A phenylalanine on a β-strand is the landmark of this site on a ketosteroid isomerase-like protein from Micrococcales. Around it lie nonpolar side chains, a short stretch of helix, and a loop bearing an arginine and an asparagine. The binder is a nanobody, numbered sequentially along its chain, as is the target. All structures and binding effects described here are computed, and none has been measured.

Target sequence: MNTINDTLTTWADAERRCDAATTDELLTEDFLGIGPVGFQLPKGAWLQRLTDAQLHYEELSLTDVSTREYSDSALAVARLNTRGSARGNPLPTTRSTFHLVRVNDEWRIAGIQHGFIAGAPGSPVPAP

Starting nanobody: EVQLVESGGGLVQAGGSLRLSCVASGITSLSYPAAWYRQPPGNERDWVATIVFSYTQYADSVKGRFTVSRDNAKNTLYLQMNSLEPEDTATYYCWDKMLMIWGQGTLVTVSS

Predicted starting complex, target first:
């Protein structure tokens, strides 16, 4: 029996390892990912970035996780602590939102949106 | 100091082709989310194309005629422009979406 936290933990580990196969199983078929600068990636392109991109994680972890459940849907918000690079650019630590739906008694991720935190590591937005 | 330098602009007759390049200096590579914009004379800067890793998107006015790509080995972003029309006349700018920096631009003039 998986929980929302089980799904998020498995997602974070799969993302850190660039494991597209595990990530594919965690996402809905109509998944949409939104990067911290607002680009949108459908499921296929989101997965392809794990295999075709120069994406390297030294650290990826979720902290300050809060979850709200609404019958067969849920919203989770977390601080995504990241150390690593994409094509040589430092990856930012973000405030990230996860939209989850229950499908056949399993929680799957239907959407992810990352947002910059001013002054956080890797953020182009300077501290106030 | 980080700089983006566009090149490949020039004068071309309608129906012709040009390939624009954008090279980043002061960093090891152009950021994974990048874009091309253009500014027609006397007008605002308009979005042309975006590339995020290998995923590409285009403005309707250029779909089927323009292709954005990158060469990781050369740290270069490209815009291949085919079937050029006089309405494509503009200064073309490379945009690094992560660093929020513009290049200085390269002028493309399409004559009838």
């Amino acid at each position: 029996m998986n929980t929302i936290n089980d799904t998020l933990t498995t997602w974070a580990d799969a993302e850190r390892r660039c494991d597209a196969a595990t990530t594919d199983e965690l996402l809905t078929e109509d998944f949409l990912g939104i990067g911290p600068v607002g680009f949108q990636l459908p499921k296929g392109a989101w997965l392809q970035r794990l295999t075709d991109a120069q994406l390297h994680y030294e650290e990826l972890s979720l902290t300050d996780v809060s979850t709200r459940e609404y019958s067969d849907s849920a919203l989770a918000v977390a601080r995504l602590n990241t150390r690593g690079s994409a094509r040589g650019n430092p990856l930012p630590t973000t405030r990230s939102t996860f939209h989850l739906v229950r499908v056949n008694d399993e929680w799957r991720i239907a959407g992810i949106q990352h947002g910059f935190i001013a002054g956080a590591p890797g953020s182009p937005v300077p501290a106030p | 100091e980080v700089q983006l330098v566009e090149s490949g602009g020039g004068l071309v007759q309608a129906g012709g082709s040009l390939r624009l390049s954008c090279v980043a200096s002061g960093i090891t590579s152009l950021s994974y989310p990048a874009a091309w914009y253009r500014q027609p004379p006397g007008n605002e800067r308009d979005w042309v194309a975006t590339i995020v890793f290998s995923y590409t998107q285009y403005a309707d006015s250029v779909k089927g005629r323009f292709t954005v790509s990158r060469d990781n080995a050369k740290n270069t972003l490209y815009l291949q422009m085919n079937s050029l029309e006089p309405e494509d006349t503009a200064t073309y700018y490379c945009w690094d979406k992560m660093l929020m920096i513009w290049g200085q631009g390269t002028l493309v003039t399409v004559s009838s």

In the starting model, the binder's Y32 and P33 in CDR1 and V52 in CDR2 gather around that phenylalanine, the target's F39. The binder's F53 and Y55 reach toward the helix, while K97 and M98 in CDR3 meet the target's V37 and F116, respectively. This design is the first lead.

The P33→V/S54→G change seems to do nothing for predicted binding, and the lead stays. Valine in CDR1 touches the target's V37 and F39 just as proline did, and the CDR2 serine had only grazed the target's Q48 and D52. The binder's S31 loses its hydrogen bond to the target's N89 while M98 gains contact with the target's V37, so small effects may cancel.

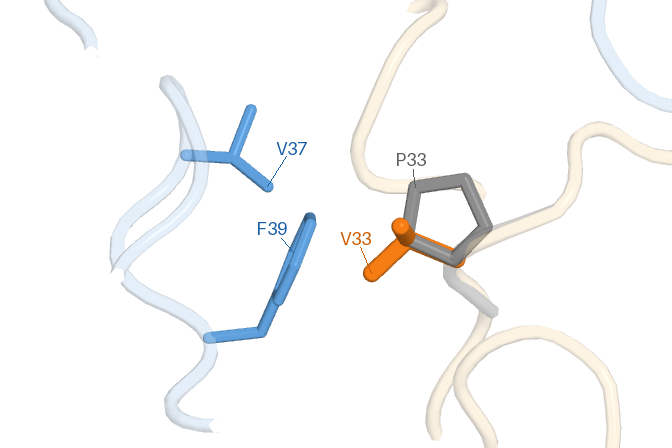
P33→V beside the target's V37 and F39, with the old side chain gray, the new one orange and target residues blue. Here and below, any dashes link polar atoms that lie close in one sampled model; the text goes by what most predictions agree on, which may be fewer bonds.

Versus the current lead, the V52→Y/K97→V mutant is predicted to be a far weaker binder. It cannot be placed on the target with confidence, so there are no new contacts to read. The binder's V52 had rested against the target's F39 and L41, where tyrosine may be too large, but the shortening of K97 beside the target's V37 could also matter.

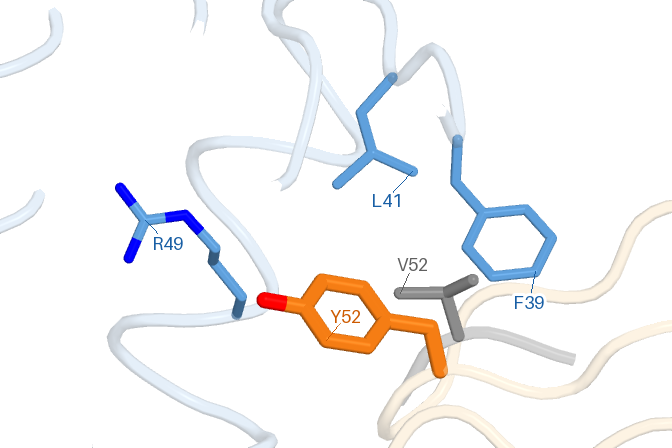
V52→Y with the target's F39, L41 and R49.

With Y32→F/V52→A, predicted binding deteriorates sharply, again without a reliable model of the complex. The binder's Y32, which lay against the target's F39, A86 and R87, gives up its hydroxyl, and position 52 gives up two methyl groups. Both edits remove atoms near the target's F39, and their effects cannot be separated.

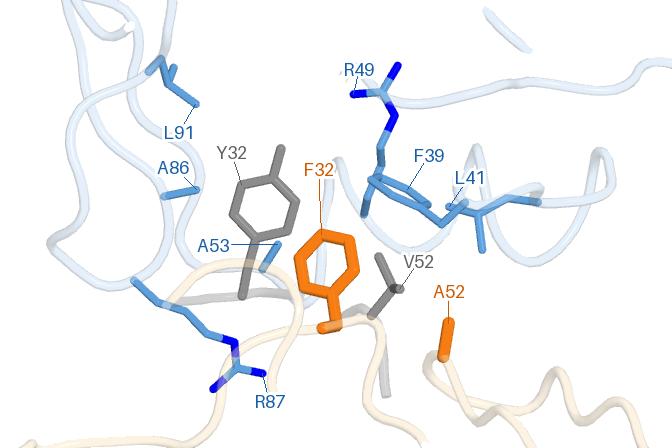
Y32→F/V52→A amid the target's F39, L41, A86 and R87.

All told, the S29→K/V52→I mutant is expected to bind the target more strongly, and it becomes the current lead. Isoleucine keeps valine's contacts with the target's F39 and L41 and has one more carbon to offer them, while the neighboring binder residue F53 now reaches the target's L55. In CDR1, serine's hydrogen bond to the backbone of the target's R87 gives way to a backbone hydrogen bond from position 29 to the target's N89. Either edit could account for the gain.

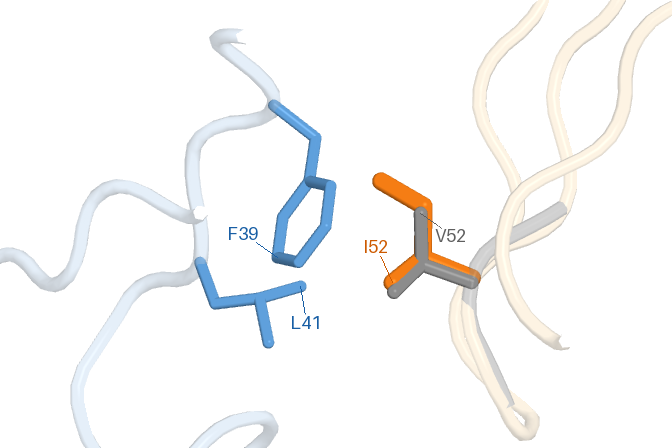
V52→I next to the target's F39 and L41.

Bearing F53→L/M100→R, the binder is predicted to bind much less strongly, and its position on the target becomes uncertain. The CDR2 phenylalanine had spanned the target's R49, Q54, L55 and A86, a spread that leucine may be unable to cover. The CDR3 methionine only brushed the target's F116 and P124, though a charge could be unwelcome beside such nonpolar groups.

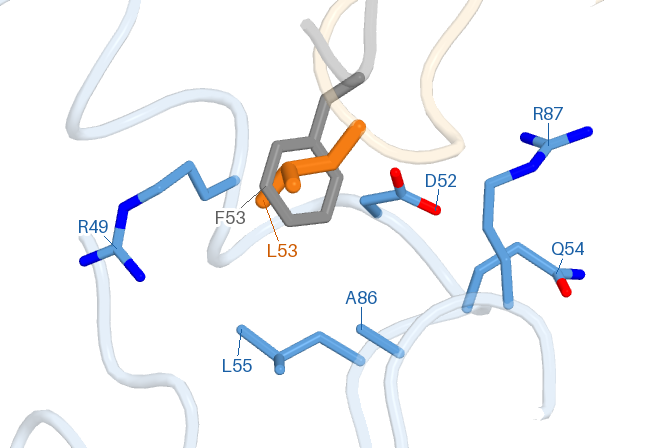
F53→L among the target's R49, Q54, L55 and A86.

The P33→A/I52→V change seems to help predicted binding, and this mutant takes over as the current lead. Alanine still touches the target's F39, the restored valine still meets F39 and L41, and the binder's M98 picks up the target's V37. These contacts are too similar to explain much. Since the gain accompanies a return to valine, isoleucine is apparently not essential.

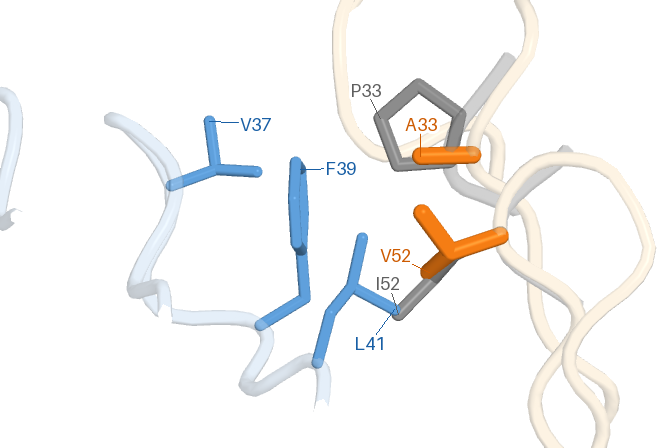
P33→A/I52→V with the target's V37, F39 and L41.

Against the current lead, the K29→M/S54→D mutant is probably the weaker binder in the model. Methionine, like lysine, only skims the target's R87 and N89. In CDR2, the binder's S54 had hydrogen-bonded to the target's D52, and aspartate instead puts a negative charge beside that acid. It does form a salt bridge with the target's R87, but the binder's L30 loses its backbone hydrogen bond to that arginine. The new ion pair may not repay these costs.

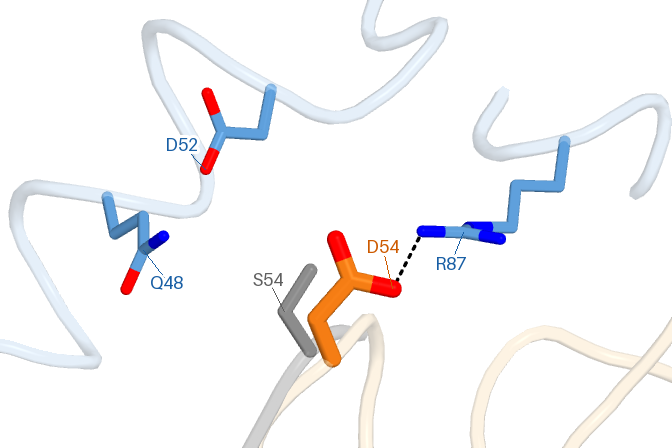
S54→D with the target's Q48, D52 and R87.

For the CDR3 pair K97→I/M98→F, computed binding deteriorates. Isoleucine retains lysine's contact with the target's V37. Methionine had touched the target's P36, V37, P92 and F116, whereas phenylalanine keeps only P92 and F116. A flexible chain plausibly follows this uneven patch better than a rigid ring, though the edit at 97 may contribute.

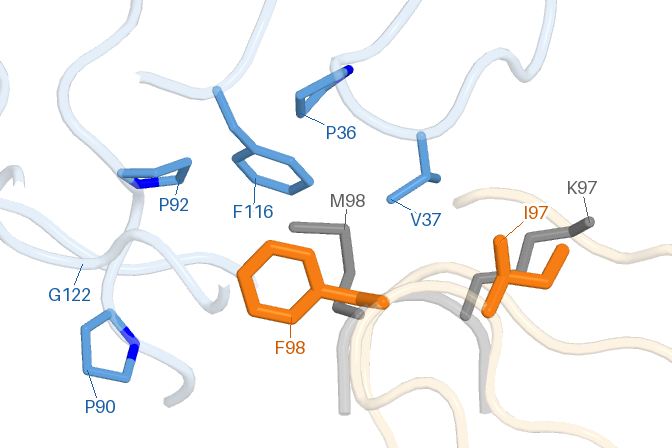
K97→I/M98→F near the target's P36, V37, P92 and F116.

Overall, the Y32→L/V52→T mutant is expected to bind far more weakly, and no dependable binding arrangement emerges. Leucine removes the binder's ring from beside the target's F39, A86 and R87. Threonine has nearly valine's shape but would bring a hydroxyl to the target's F39 and L41, whose side chains offer no good hydrogen-bond partner.

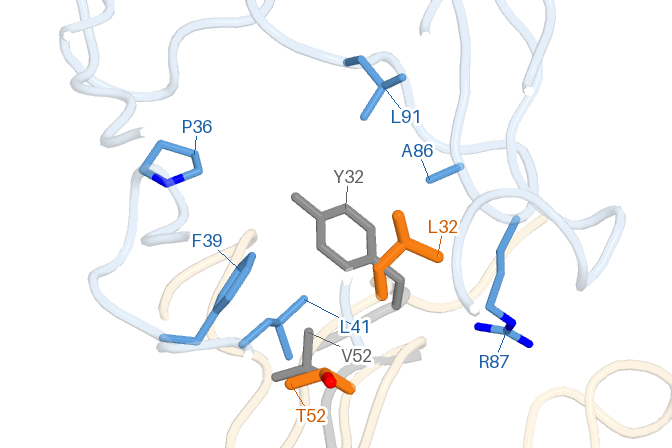
Y32→L/V52→T laid onto the earlier design's pose, with the target's F39, L41, A86 and R87.

Carrying S31→Y/A33→Y, the binder is predicted to hold the target much less strongly. Both CDR1 tyrosines find partners on the target, V37 and N89 for position 31 and V37 and F39 for position 33. However, the backbone hydrogen bond from position 31 to the target's R87 disappears, and the binder's M98 and M100 lose the target's V37 and P124, respectively. The added bulk may disturb how CDR3 sits.

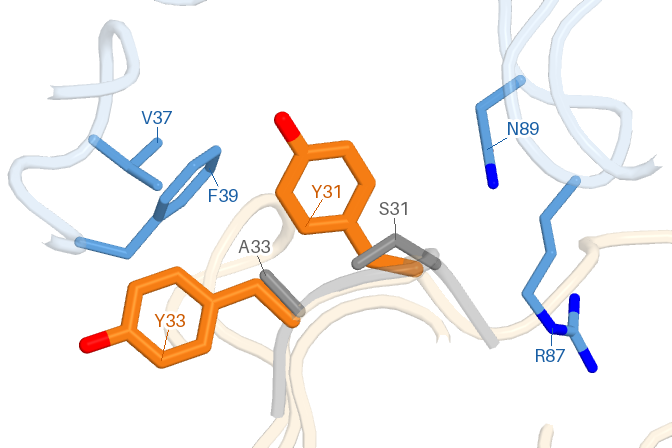
S31→Y/A33→Y with the target's V37, F39, R87 and N89.

The L30→Y/A33→L change seems to hurt predicted binding badly. The binder's position 30 keeps its backbone hydrogen bond to the target's R87, and leucine at 33 still meets the target's F39, although the binder's M100 slips off the target's P124. So small a shift hardly explains the result. Still, both mutants with a large residue at 33 fare poorly, which suggests limited room there.

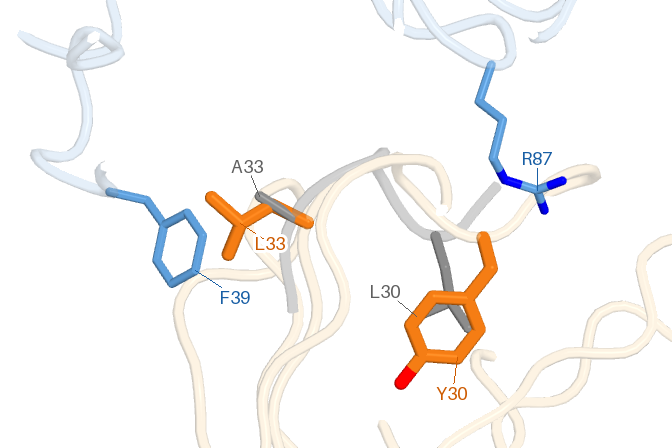
L30→Y/A33→L beside the target's F39 and R87.

Compared with the current lead, the L30→M/F53→L mutant is modelled as a much weaker binder. Leucine at 53 leaves the target's A86 and settles among its Q48, R49, D52 and A53. The binder's Y32 loses the target's F39 and R87, position 30 loses its backbone hydrogen bond, and the binder's S54 switches its bond from the target's D52 to Q48. Despite some new contacts, the interface looks displaced, hinting that the phenylalanine helps hold it in register.

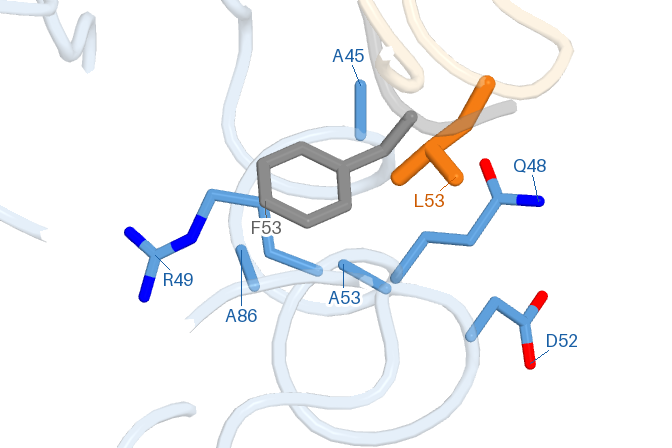
F53→L among the target's Q48, R49, D52, A53 and A86.

With Y32→R/F53→Y, predicted binding falls steeply, and the complex cannot be modelled with confidence. Arginine at the binder's position 32 would bring a positive charge close to the target's R87. Tyrosine at 53 would need room and a partner for its hydroxyl near the target's R49 and A86. Either could be responsible.

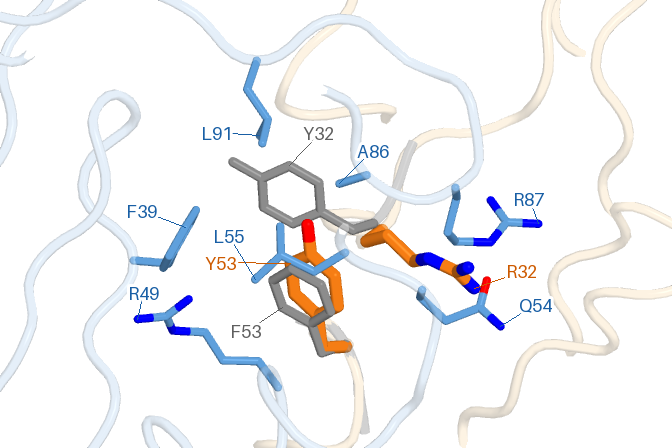
Y32→R/F53→Y laid onto the earlier design's pose, with the target's F39, R49, A86 and R87.

On balance, the Y32→H/Y55→F mutant is expected to bind about as well as the current lead, which stays in place. Histidine preserves the contacts with the target's F39, A86 and R87, and phenylalanine those with its L41, P42 and A45. The binder's L30 adds a backbone hydrogen bond to the target's N89. Flat rings appear to serve at both positions without tyrosine's hydroxyl, which casts more suspicion on V52→A in the earlier Y32→F mutant.

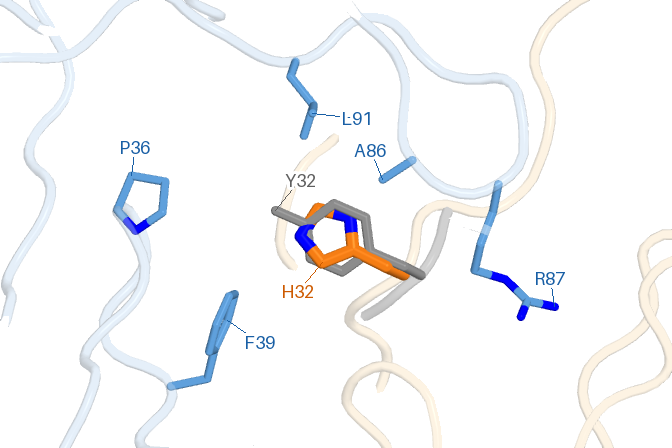
Y32→H with the target's F39, A86 and R87.

Bearing K29→S/M98→L, the binder is predicted to bind less strongly. Serine at 29 regains its hydrogen bond to the backbone of the target's R87, but leucine at 98 keeps only the target's F116, giving up P36, V37 and P92. As with phenylalanine, the loss of methionine's reach is a plausible cause, though it is not isolated.

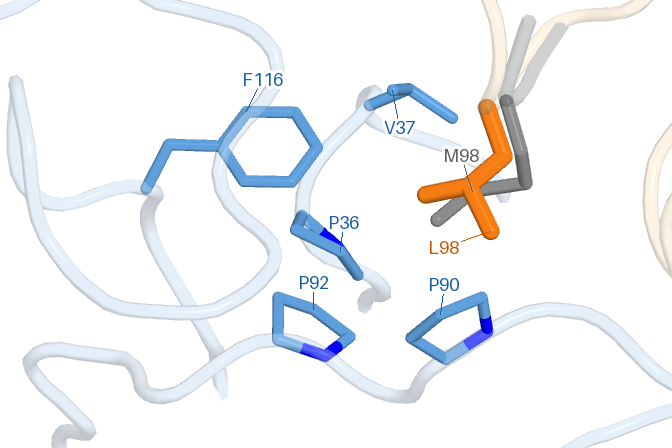
M98→L near the target's P36, V37, P92 and F116.

The V52→T/L99→I change seems to do serious harm to predicted binding, leaving no trustworthy placement. The binder's L99 in CDR3 had only glancing contact with the target's N89, and isoleucine is a conservative replacement. Suspicion therefore falls on threonine, which for a second time brings polarity toward the target's F39 and L41.

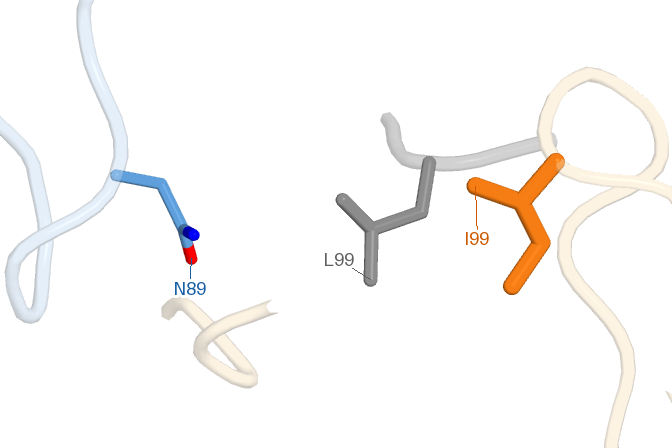
L99→I laid onto the earlier design's pose, beside the target's N89.

Versus the current lead, the V52→I/L99→R mutant is probably the stronger binder in the model, and it becomes the new lead. Isoleucine maintains the contacts with the target's F39 and L41. Arginine, long and rich in hydrogen-bond donors, bonds to the target's N89, which leucine had only grazed. That bond is an appealing explanation, but the extra carbon at 52 may share the credit.

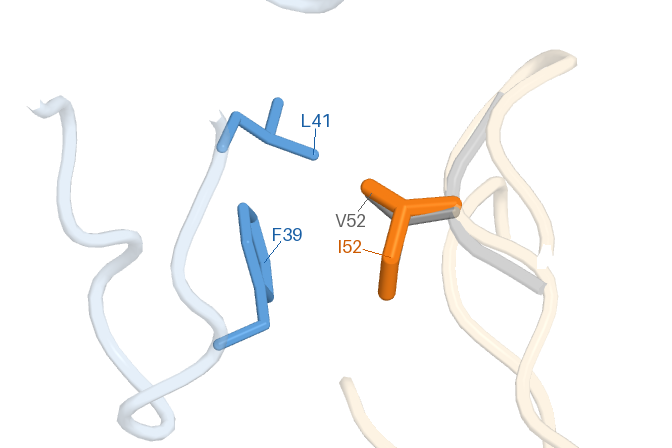
V52→I against the target's F39 and L41.

For I52→G/R99→Y, computed binding deteriorates greatly, with no convincing model of the complex. Glycine removes the whole side chain that met the target's F39 and L41, and tyrosine replaces the arginine that bonded to the target's N89. Glycine may also loosen CDR2 itself.

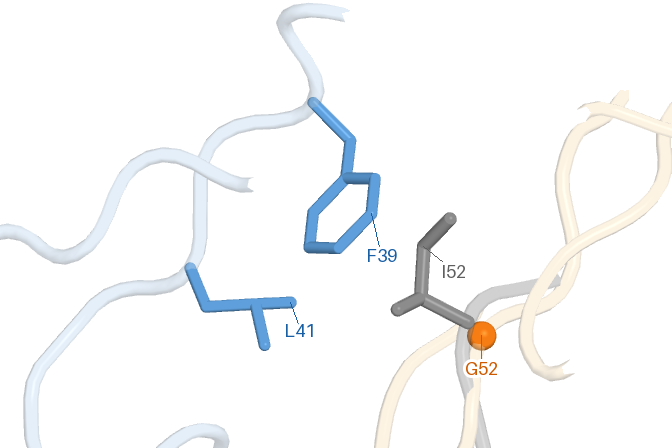
I52→G laid onto the earlier design's pose, with the target's F39 and L41.

All told, the Y32→V/K97→I mutant is expected to bind more weakly. Valine at 32 still touches the target's A86 and R87 but no longer reaches F39, while isoleucine at 97 keeps the target's V37. The binder's F53 loses the target's L55 and A86, and M98 loses the target's V37. A new hydrogen bond from the framework's N75 to the target's R87 apparently does not compensate.

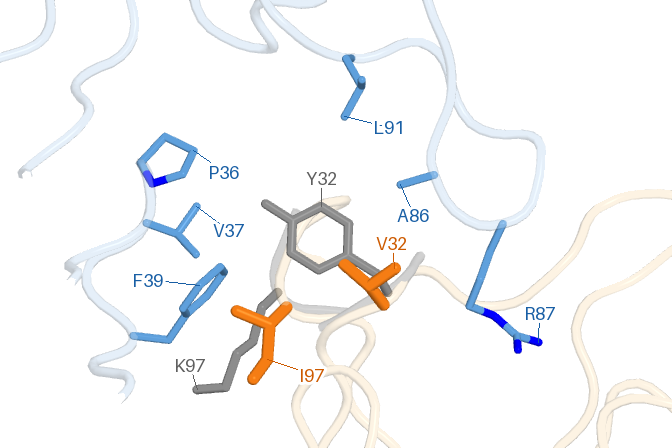
Y32→V/K97→I with the target's V37, F39, A86 and R87.

The best design overall carries S29→K/P33→A/V52→I/L99→R. It is predicted to bind far better than the starting nanobody, and its interface is modelled with confidence.

Final nanobody: EVQLVESGGGLVQAGGSLRLSCVASGITKLSYAAAWYRQPPGNERDWVATIIFSYTQYADSVKGRFTVSRDNAKNTLYLQMNSLEPEDTATYYCWDKMRMIWGQGTLVTVSS

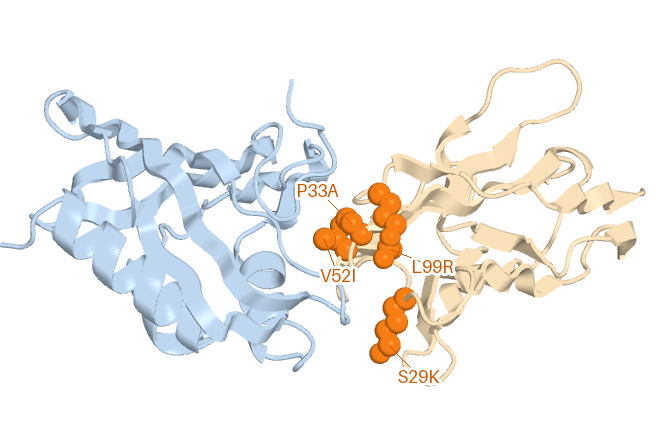
The whole final complex, with the target pale blue, the binder pale orange and side chains that differ from the start as orange spheres.

Because the edits come in pairs, preferences at single positions remain inferences. The predictions favor a binder that surrounds the target's F39 with a ring at 32 (tyrosine or histidine), a compact residue at 33 (alanine in the best design), and valine or isoleucine at 52, which also covers the target's L41. They favor phenylalanine at 53 between the target's R49 and A86, tyrosine or phenylalanine at 55 over its L41, P42 and A45, and methionine at 98 across its P36, V37, P92 and F116. At the polar edge, the best design bonds to the target's R87 and N89 through its CDR1 backbone, to R87 through the framework's N72, and to N89 through arginine at 99.

The predictions disfavor tiny, polar or bulky residues at the binder's position 52, large ones at 33, non-aromatic ones at 32, and an acid at 54 beside the target's D52. No mutant that replaces the binder's F53, K97 or M98 keeps pace with the lead, so the models favor leaving those residues in place.